Side-chain changes in an antibody Fv against SH3 domain-binding glutamic acid-rich-like protein

The target is SH3 domain-binding glutamic acid-rich-like protein from Neognathae: MVIRVFVASSSGSVAIKKRQQDVVRFLEANRIEFEEVDITMSEEKRQWMYKNIPEDRQPAQGNPLPPQIFSDDRYCGDYDGFFESKESNTVFSFLGLKPTLTSKESEP

The starting Fv, with its heavy chain (HC) and light chain (LC) each numbered sequentially: VH: QVQLVQSGAEVKKPGASVKVSCKAFGYTFTSHDMHWVRQAPGQGLEWVGWIIIPLGLYRYAQKFQGRVTMTRDTSISTAYMELSRLRSDDTAVYYCARIRSPNSGALDSWGQGTMVTVSS VL: DIQMTQSPSSVSASVGDRVTIACQASQYISSYLNWYQQRPGKAPQLLIYKASTLHSGVPSRFSGSGSGTDFTLTINSLQPEDFATYYCQQEWGLSFTFGGGTKLEIK

Predicted complex (target, then binder):
């Protein structure tokens, strides 16, 4: 199982760069294995990203903006989903990973 | 030398659409995001949106959501902005402007502007 | 969206004067603030980016300062070509926004 973070490495948007860094730095700090998938120079990778976001999770307007997070081929979510999972302490569930012994998730 | 050359002035009726073009010269078109900014007569600058040229990803100002479409054709180094359901308060000069570098969104090169007049 | 408030909306000054223009963001934007000059009938031109860095070819009489929410453009020793409208603009958010502009007029 491979966590993939789709990023645009070459963008003038500070907001996109900050969001991408926040995801990457969090994964690194928690020693979660992942792969960055840079879509800037690859139409193929970009089209794969668009096709593999479920229709009901596409943005209401516009294109899905990086970062976009996948576990293998399963869509985990965008930055907003990732941020919410951090606030609710459910990041491992968001990523489809087994919780650590110290991890606390919202459970019934 | 970087130059952005826009299409000519347009006169439109309310309810119509307009498509403004912006042809880029003197740099690698796919290396810099493009912005659109408008200015109504006697008024300030208003950001319309941006497009990341190689990706085709875009962001529009909220007031234009659902009425604006930004596209590009990389084979002819040209960006486009289309505004639909025009109304009289869309009368403005529309500028394209590119970012300074891939790491800075400051707008260092501007087109000459395209006047769009919407007569009621 | 991040609102940008410029003050004053207009200012009258003489050649040789020192002028200060303020720009305030509705939220923290670090130093991601740019300044533009627009002469009548012309497209805007970049003056300063990243709050304080002069764009290539901009005279040293222009300077920018500030971070966070409060920013200042200063023009020392005004020249006749400096009578124009000045705009600030933030690039911190996904959406950019401009200030309302400050028109600098000859006294």
């Amino acid at each position: 199982m491979v966590i993939r973070v789709f990023v645009a490495s070459s963008s003038g948007s500070v907001a996109i760069k900050k969001r991408q860094q926040d995801v990457v730095r969090f994964l690194e700090a928690n020693r979660i294995e992942f792969e960055e998938v840079d879509i800037t120079m690859s139409e193929e990778k970009r089209q794969w990203m668009y096709k593999n976001i479920p229709e009901d999770r596409q943005p209401a307007q516009g294109n899905p903006l990086p970062p976009q997070i996948f576990s293998d081929d399963r869509y985990c979510g965008d930055y907003d989903g990732f941020f919410e999972s951090k606030e609710s302490n459910t990041v491992f569930s968001f990523l489809g990973l087994k919780p650590t012994l110290t991890s606390k998730e919202s459970e019934p | 030398q970087v130059q952005l050359v826009q299409s000519g002035a347009e006169v439109k009726k309310p309810g119509a659409s307009v498509k403004v073009s912006c042809k880029a010269f003197g740099y690698t078109f796919t290396s810099h995001d493009m912005h659109w900014v408008r200015q109504a007569p006697g008024q300030g600058l208003e950001w319309v949106g941006w497009i990341i040229i190689p990706l085709g990803l875009y962001r529009y100002a909220q007031k234009f959501q659902g009425r604006v479409t930004m596209t590009r054709d990389t084979s002819i180094s040209t960006a486009y902005m289309e505004l639909s359901r025009l109304r009289s308060d869309d009368t403005a000069v529309y500028y394209c402007a590119r970012i300074r570098s891939p790491n800075s969104g400051a707008l260092d090169s501007w087109g000459q502007g395209t006047m769009v007049t919407v007569s009621s | 969206d991040i609102q940008m408030t410029q003050s004053p909306s207009s200012v009258s000054a003489s050649v040789g004067d020192r002028v200060t223009i303020a720009c305030q963001a509705s939220q923290y934007i670090s130093s991601y603030l740019n300044w533009y000059q627009q002469r009548p009938g012309k497209a805007p031109q970049l003056l300063i980016y990243k709050a304080s860095t002069l764009h290539s070819g901009v005279p040293s009489r222009f300077s920018g300062s500030g971070s966070g929410t409060d920013f200042t453009l200063t023009i020392n020793s005004l020249q006749p070509e400096d009578f124009a409208t000045y705009y600030c603009q933030q690039e911190w958010g996904l959406s950019f926004t401009f200030g309302g502009g400050t028109k600098l007029e000859i006294k």

None of these antibodies has been made or tested, so every structure and binding effect here is a prediction.

1. HC L57A, in CDR-H2, gives a large predicted gain over the start. The leucine rests against target Y50, N63 and P66, whereas the alanine meets target L65. Its neighbours pick up contacts: HC L55 reaches target P66 and makes a backbone hydrogen bond to target N63, and HC Y58 bonds to the backbone of target Q61. LC L94 lets go of target L65. The likely reading is that a smaller side chain lets CDR-H2 settle more snugly against this target loop. The variant becomes the running best.

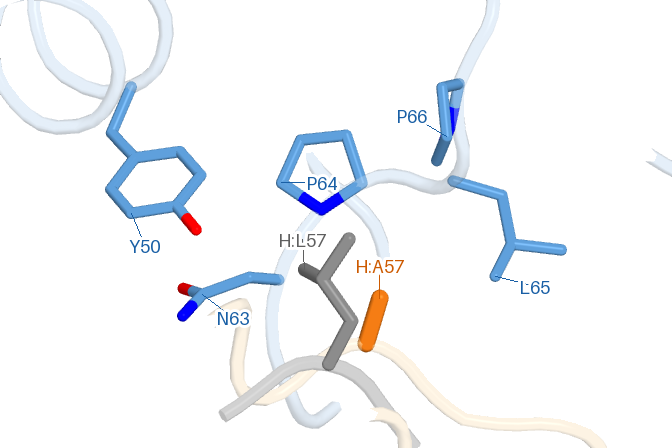
HC L57A near target Y50, N63, L65 and P66, with the old side chain in gray, the new one in orange and target residues in blue. These views use one predicted model apiece and draw its polar contacts as dashes; only those that persist from model to model count as bonds in the text.

2. With HC L55Y, also in CDR-H2, the modelled interaction gets weaker than in the running best. Leucine fits against target I39, R46 and P66. Tyrosine keeps the backbone hydrogen bonds to target Y50 and N63, but packs only against R46. Elsewhere, the backbone of HC P54 loses its bond to target R46, while that of LC W92 gains one to target K18. A long, flat ring seems a poorer match for this patch than a branched aliphatic group, and leucine stays.

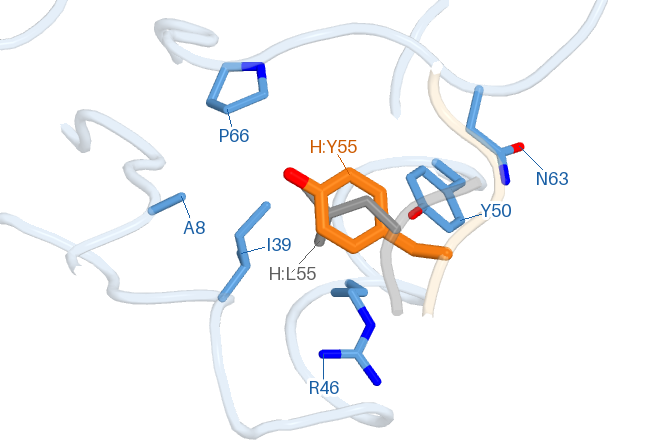
HC L55Y among target I39, R46, Y50, N63 and P66.

3. HC I52M, in CDR-H2, leaves predicted binding about the same. Isoleucine only grazes target S11 and I16. The longer, more flexible methionine makes fuller contact with S11, and HC W50 gains contact with target S13. Perhaps the added packing just pays for ordering a floppier side chain. The running best keeps isoleucine.

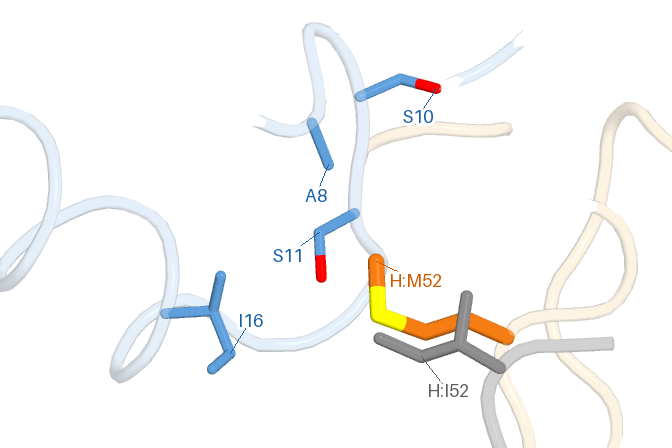
HC I52M beside target S10, S11 and I16.

4. LC G93E and LC L94Y, together in CDR-L3, bring a predicted loss. LC position 93 hardly meets target A15 with either residue. At LC position 94, tyrosine keeps leucine's contacts with target A15 and R19, adds I16 and L65, and hydrogen-bonds to R19. New backbone bonds also link HC P102 to target K17 and LC W92 to target K18. However, HC P102 and N103 lose their bonds to the backbone of target S11, and N103 comes off target S10. That looser hold by CDR-H3 may outweigh the additions, though neither mutation can be blamed alone. Both are dropped.

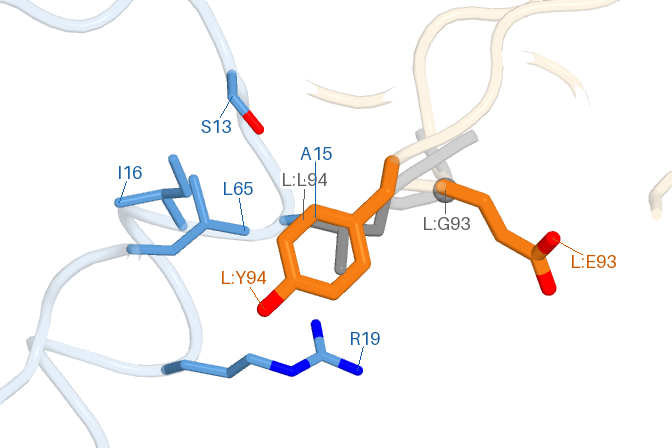
LC G93E and L94Y with target A15, I16, R19 and L65.

5. LC F96K, in CDR-L3, makes no appreciable difference to the modelled interaction. Phenylalanine just brushes target G12, while lysine hydrogen-bonds to target S13. HC W50 trades target L65 for S13, and HC N103 loses its side-chain bond to target K17. The changes appear to cancel, and a charged group also pays a price for shedding water at an interface. The mutation is not carried forward.

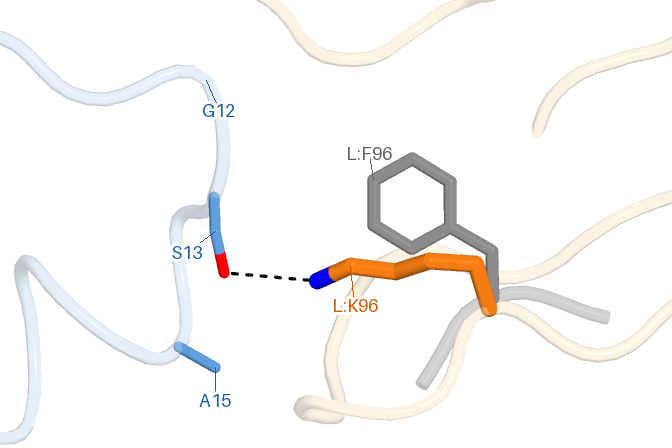
LC F96K next to target G12, S13 and A15.

6. Pairing HC Y58D in CDR-H2 with HC N103Q in CDR-H3 weakens the modelled interaction. Tyrosine lies along target Q61 and G62 and bonds to the Q61 backbone, but the short aspartate scarcely reaches that loop. Asparagine contacts target S10 and bonds to S11 and K17, whereas glutamine, one methylene longer, only skims K17. Backbone bonds from HC P102 to target S11 and HC G105 to target G12 also go, although HC V68 gains one to target Q61. Both sites lose contacts, so either could be responsible. The running best is unchanged.

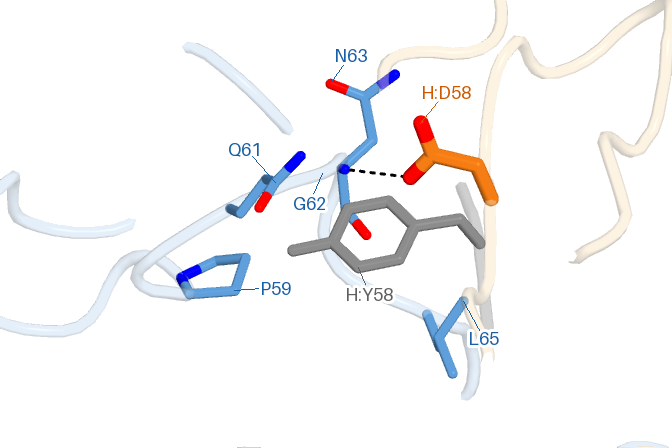
HC Y58D alongside target Q61, G62, N63 and L65.

7. HC L55Q produces a large predicted loss. The variant has no reliable modelled placement on the target, so its contacts cannot be read. Glutamine is close to leucine in size, but puts a polar amide where leucine meets target I39, R46 and P66. Taken with the tyrosine variant, this suggests that both nonpolar character and shape matter here. Leucine is retained.

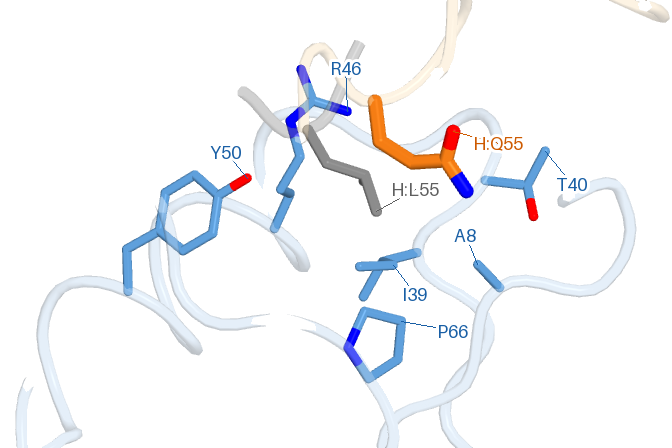
HC L55Q with target I39, R46, Y50 and P66.

8. The CDR-H3 pair HC N103H and HC S104H makes the modelled interaction weaker. HC H103 still meets target S10 and keeps its backbone bond to target K17, but asparagine's side-chain bonds to S11 and K17 are gone. HC position 104 stays on the fringe, near target G12, and HC G56 gains a backbone bond to target N63. The imidazole probably cannot copy the geometry of the small amide, although the second histidine may contribute too. Neither is kept.

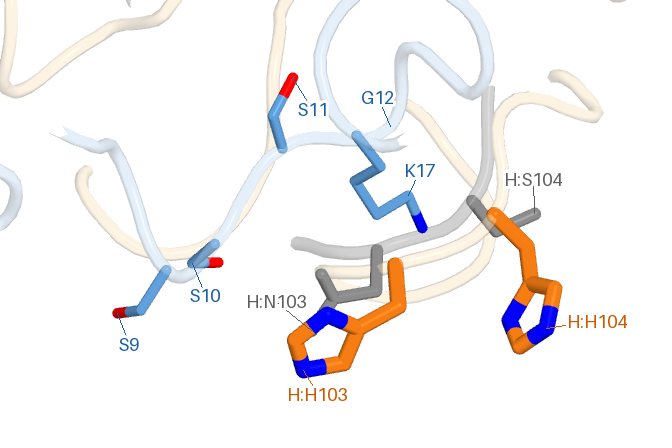
HC N103H and S104H near target S10, S11, G12 and K17.

9. HC P102G in CDR-H3 comes with LC Y32H in CDR-L1, and the modelled interaction gets much weaker. In the running best, the proline's backbone bonds to the backbone of target S11 and G12, and the tyrosine covers target V14. The variant's bound arrangement is too uncertain to describe. Glycine could loosen a loop that proline holds in shape, and histidine offers V14 a smaller, more polar ring, but these effects are not separated. The pair is discarded.

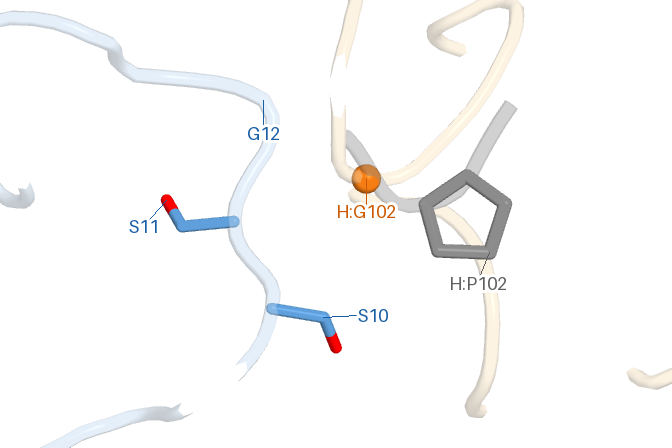
HC P102G, overlaid on the earlier design's pose, with target S10, S11 and G12.

10. For LC Y32A with LC G93L, the result is a large predicted loss. No dependable complex emerges, so any explanation rests on the old contacts. Alanine removes the ring that sits on target V14. Leucine adds bulk where glycine lies just at the edge of target A15, and it may restrict how CDR-L3 turns. Either could account for the loss, and the running best stands.

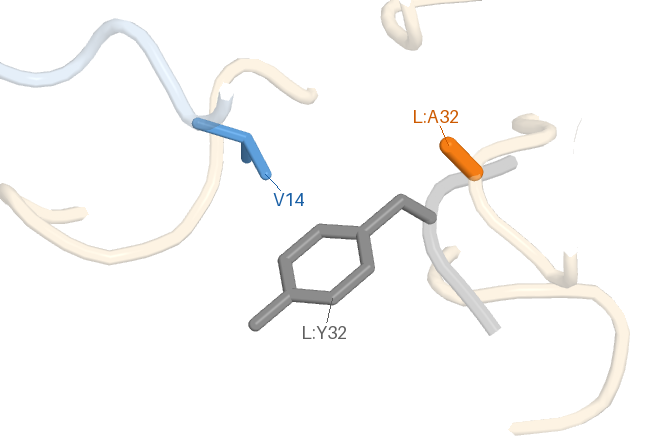
LC Y32A beside target V14.

11. LC L94Q, on its own, makes the modelled interaction far weaker. Leucine leans on A15 and R19 in the target helix, while the glutamine variant cannot be placed with confidence. An alanine methyl and the hydrocarbon stem of an arginine make a largely nonpolar surface, which plausibly gives an amide little in return for the water it loses. Leucine stays.

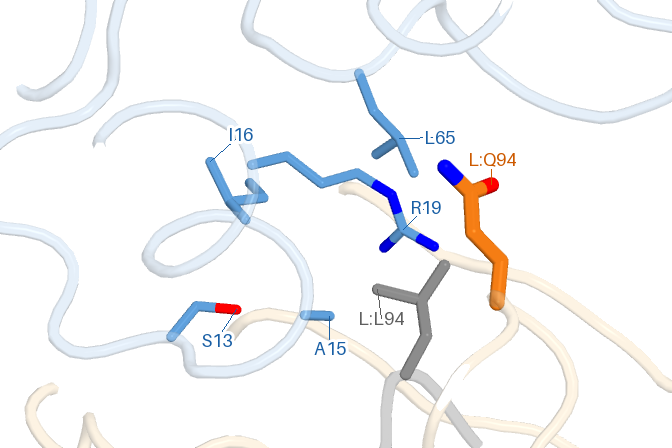
LC L94Q among target A15, I16, R19 and L65.

12. Combining HC P102K with LC Y32R leads to a large predicted loss. The arginine still lies against target V14. The lysine makes a backbone bond to target K17 in place of proline's bonds to target S11 and G12. HC N103 also loses its hold on target S10 and S11, and HC P54 its bond to target R46. Disturbed CDR-H3 pairing is one possible cause, and extra positive charge near target K17 and K18 is another. Neither mutation is taken forward.

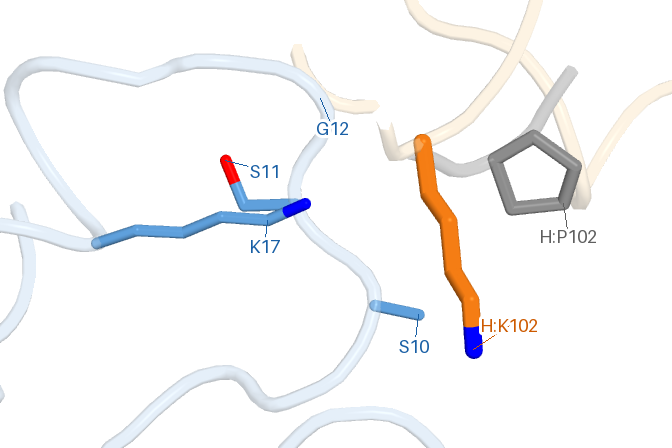
HC P102K with target S10, S11, G12 and K17.

13. With LC E91N and LC L94T, both in CDR-L3, the modelled interaction gets much weaker. Beforehand, the glutamate has only glancing contact with target G12 and V14, and the leucine rests on target A15 and R19. Afterwards there is no trustworthy pose to inspect. A shorter, more polar threonine may cover the helix poorly, in line with the glutamine result, but removing the charge at LC position 91 could matter as much. Both are set aside.

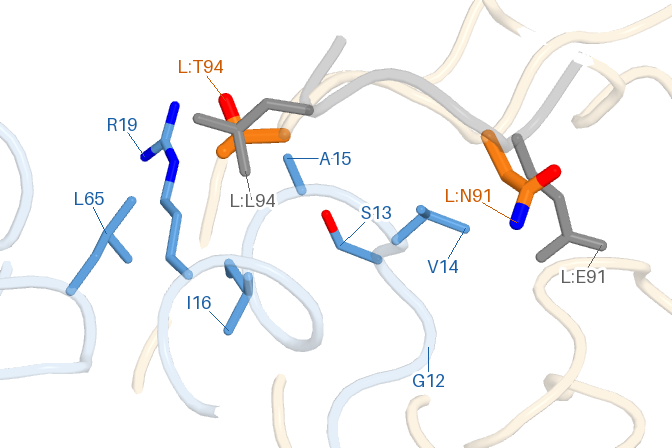
LC E91N and L94T near target G12, V14, A15, I16 and R19.

14. HC P54D, in CDR-H2, comes out as a predicted loss. Proline's backbone hydrogen bond to target R46 gives way to a salt bridge with the same arginine, which looks attractive locally. In CDR-H3, however, HC P102 loses its bond to target G12, and HC N103 its contacts with target S10 and S11. The charge pair may shift the Fv at the expense of that loop, or fail to repay the cost of desolvation. Aspartate is not adopted.

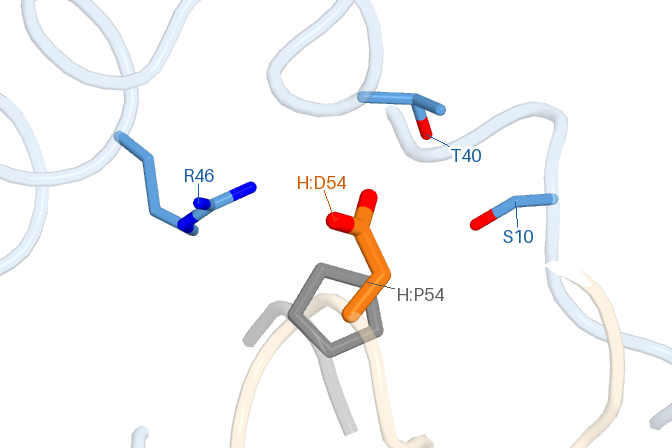
HC P54D beside target S10, T40 and R46.

15. HC P54V, at the same position, makes the modelled interaction stronger. The backbone bond to target R46 disappears, and valine only brushes target T40 and R46, so the contacts do not explain the gain. One possibility is that a small, uncharged replacement for proline relaxes CDR-H2 without the disturbance seen with aspartate. This is the new running best, carrying HC L57A and P54V.

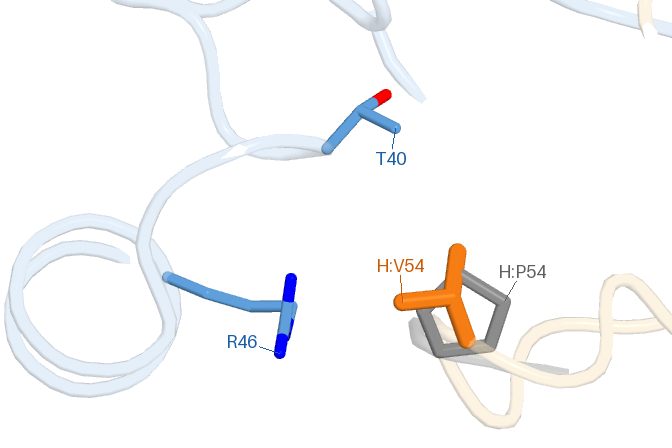
HC P54V beside target T40 and R46.

16. HC L55S in CDR-H2 and HC S104N in CDR-H3 together give a large predicted loss. The variant's position on the target is unresolved. Serine is small and polar, and is unlikely to replace leucine's packing against target I39, R46 and P66. HC S104 has only marginal contact with target S11 and G12. The earlier single mutations make HC position 55 the natural suspect, but this pair does not isolate it. Neither change is kept.

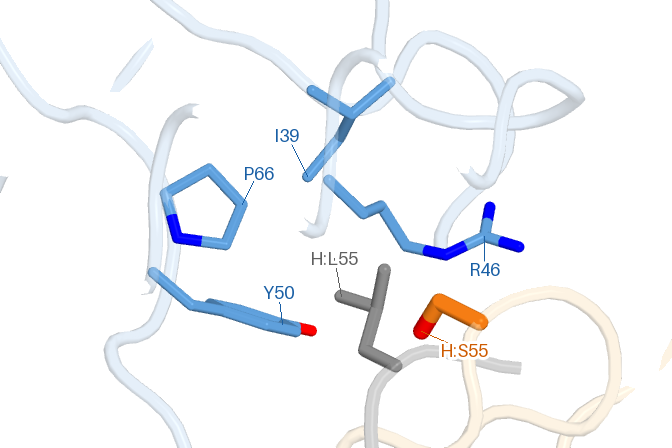
HC L55S with target I39, R46, Y50 and P66.

17. HC G56N and HC Y58F, both in CDR-H2, yield a predicted gain. Asparagine keeps glycine's backbone-to-backbone bond with target N63. Phenylalanine still lies on target Q61 and G62, but gives up tyrosine's hydrogen bonds to their backbone. The ring thus seems sufficient in this setting, perhaps because the hydroxyl bonds about as well to water. No new contact accounts for the gain, and the credit cannot be divided. Both mutations join the running best.

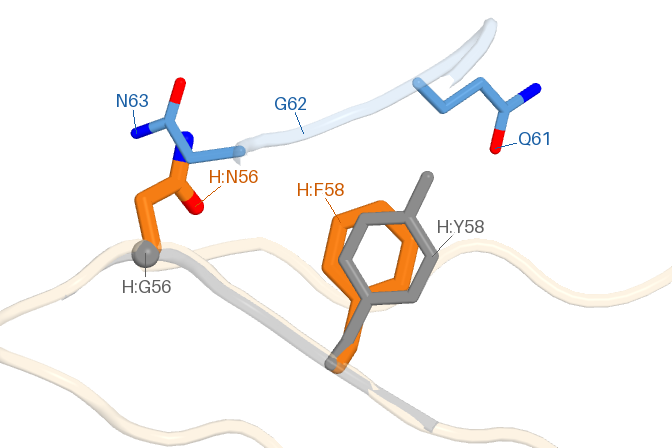
HC G56N and Y58F along target Q61, G62 and N63.

18. LC E91M, in CDR-L3, leaves the modelled interaction far weaker. Glutamate is only just in reach of target G12 and V14, and methionine of V14 alone. The larger changes are elsewhere: HC P102 loses its backbone bonds to target S11 and G12, HC W50 moves from target L65 to S13, and HC I99 meets target G12. The glutamate may help hold CDR-H3 in position, in which case a residue with little direct contact still supports the interface. It is retained.

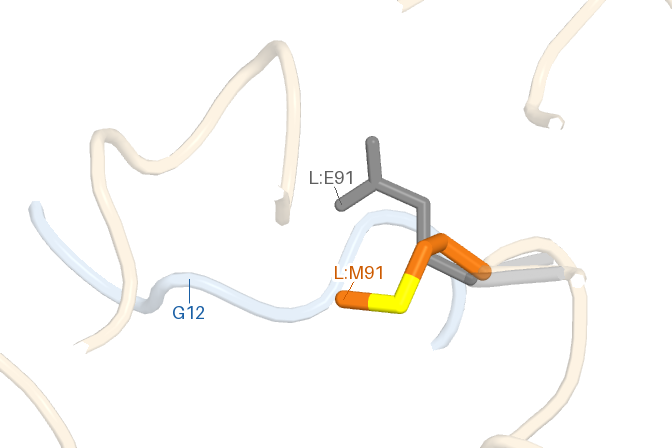
LC E91M near target G12.

The best design overall is variant 17, which carries HC P54V, G56N, L57A and Y58F and shows a large predicted gain over the start: VH: QVQLVQSGAEVKKPGASVKVSCKAFGYTFTSHDMHWVRQAPGQGLEWVGWIIIVLNAFRYAQKFQGRVTMTRDTSISTAYMELSRLRSDDTAVYYCARIRSPNSGALDSWGQGTMVTVSS VL: DIQMTQSPSSVSASVGDRVTIACQASQYISSYLNWYQQRPGKAPQLLIYKASTLHSGVPSRFSGSGSGTDFTLTINSLQPEDFATYYCQQEWGLSFTFGGGTKLEIK

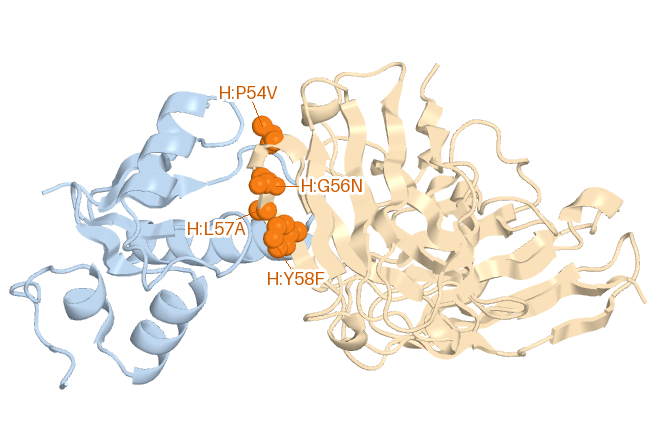
The whole final complex, with the target in pale blue, the Fv in pale orange and the side chains that differ from the start as orange spheres.

The final complex is modelled with confidence, and the predictions favor a binder that engages three parts of this target. The first is the loop around target S10 to G12, held mainly through its backbone by HC D33, P102 and N103. Proline at HC 102 and asparagine at HC 103 are the preferred residues, although each is replaced only alongside another mutation. Several weaker variants lose bonds to this loop even when mutated elsewhere, and LC E91 is worth keeping for its apparent support.

The second is the surface formed by target I39, R46, Y50 and Q61 to P66. Here the predictions favor leucine at HC 55, a small alanine at HC 57, valine at HC 54, and an aromatic ring at HC 58, best as phenylalanine paired with HC N56. The third is the helix from target V14 to R19, which suits aromatic and aliphatic side chains: LC Y32 on target V14, LC W92 on target K18, and LC L94 on target A15 and I16, with HC W50 bridging target I16 and L65.

The predictions argue against polar residues or tyrosine in place of HC L55 or LC L94, with the clearest evidence from the single mutations, and against leucine's bulk at HC 57. They also give little reason to add a salt bridge or extra packing when it costs the backbone pairing with target S11 and G12.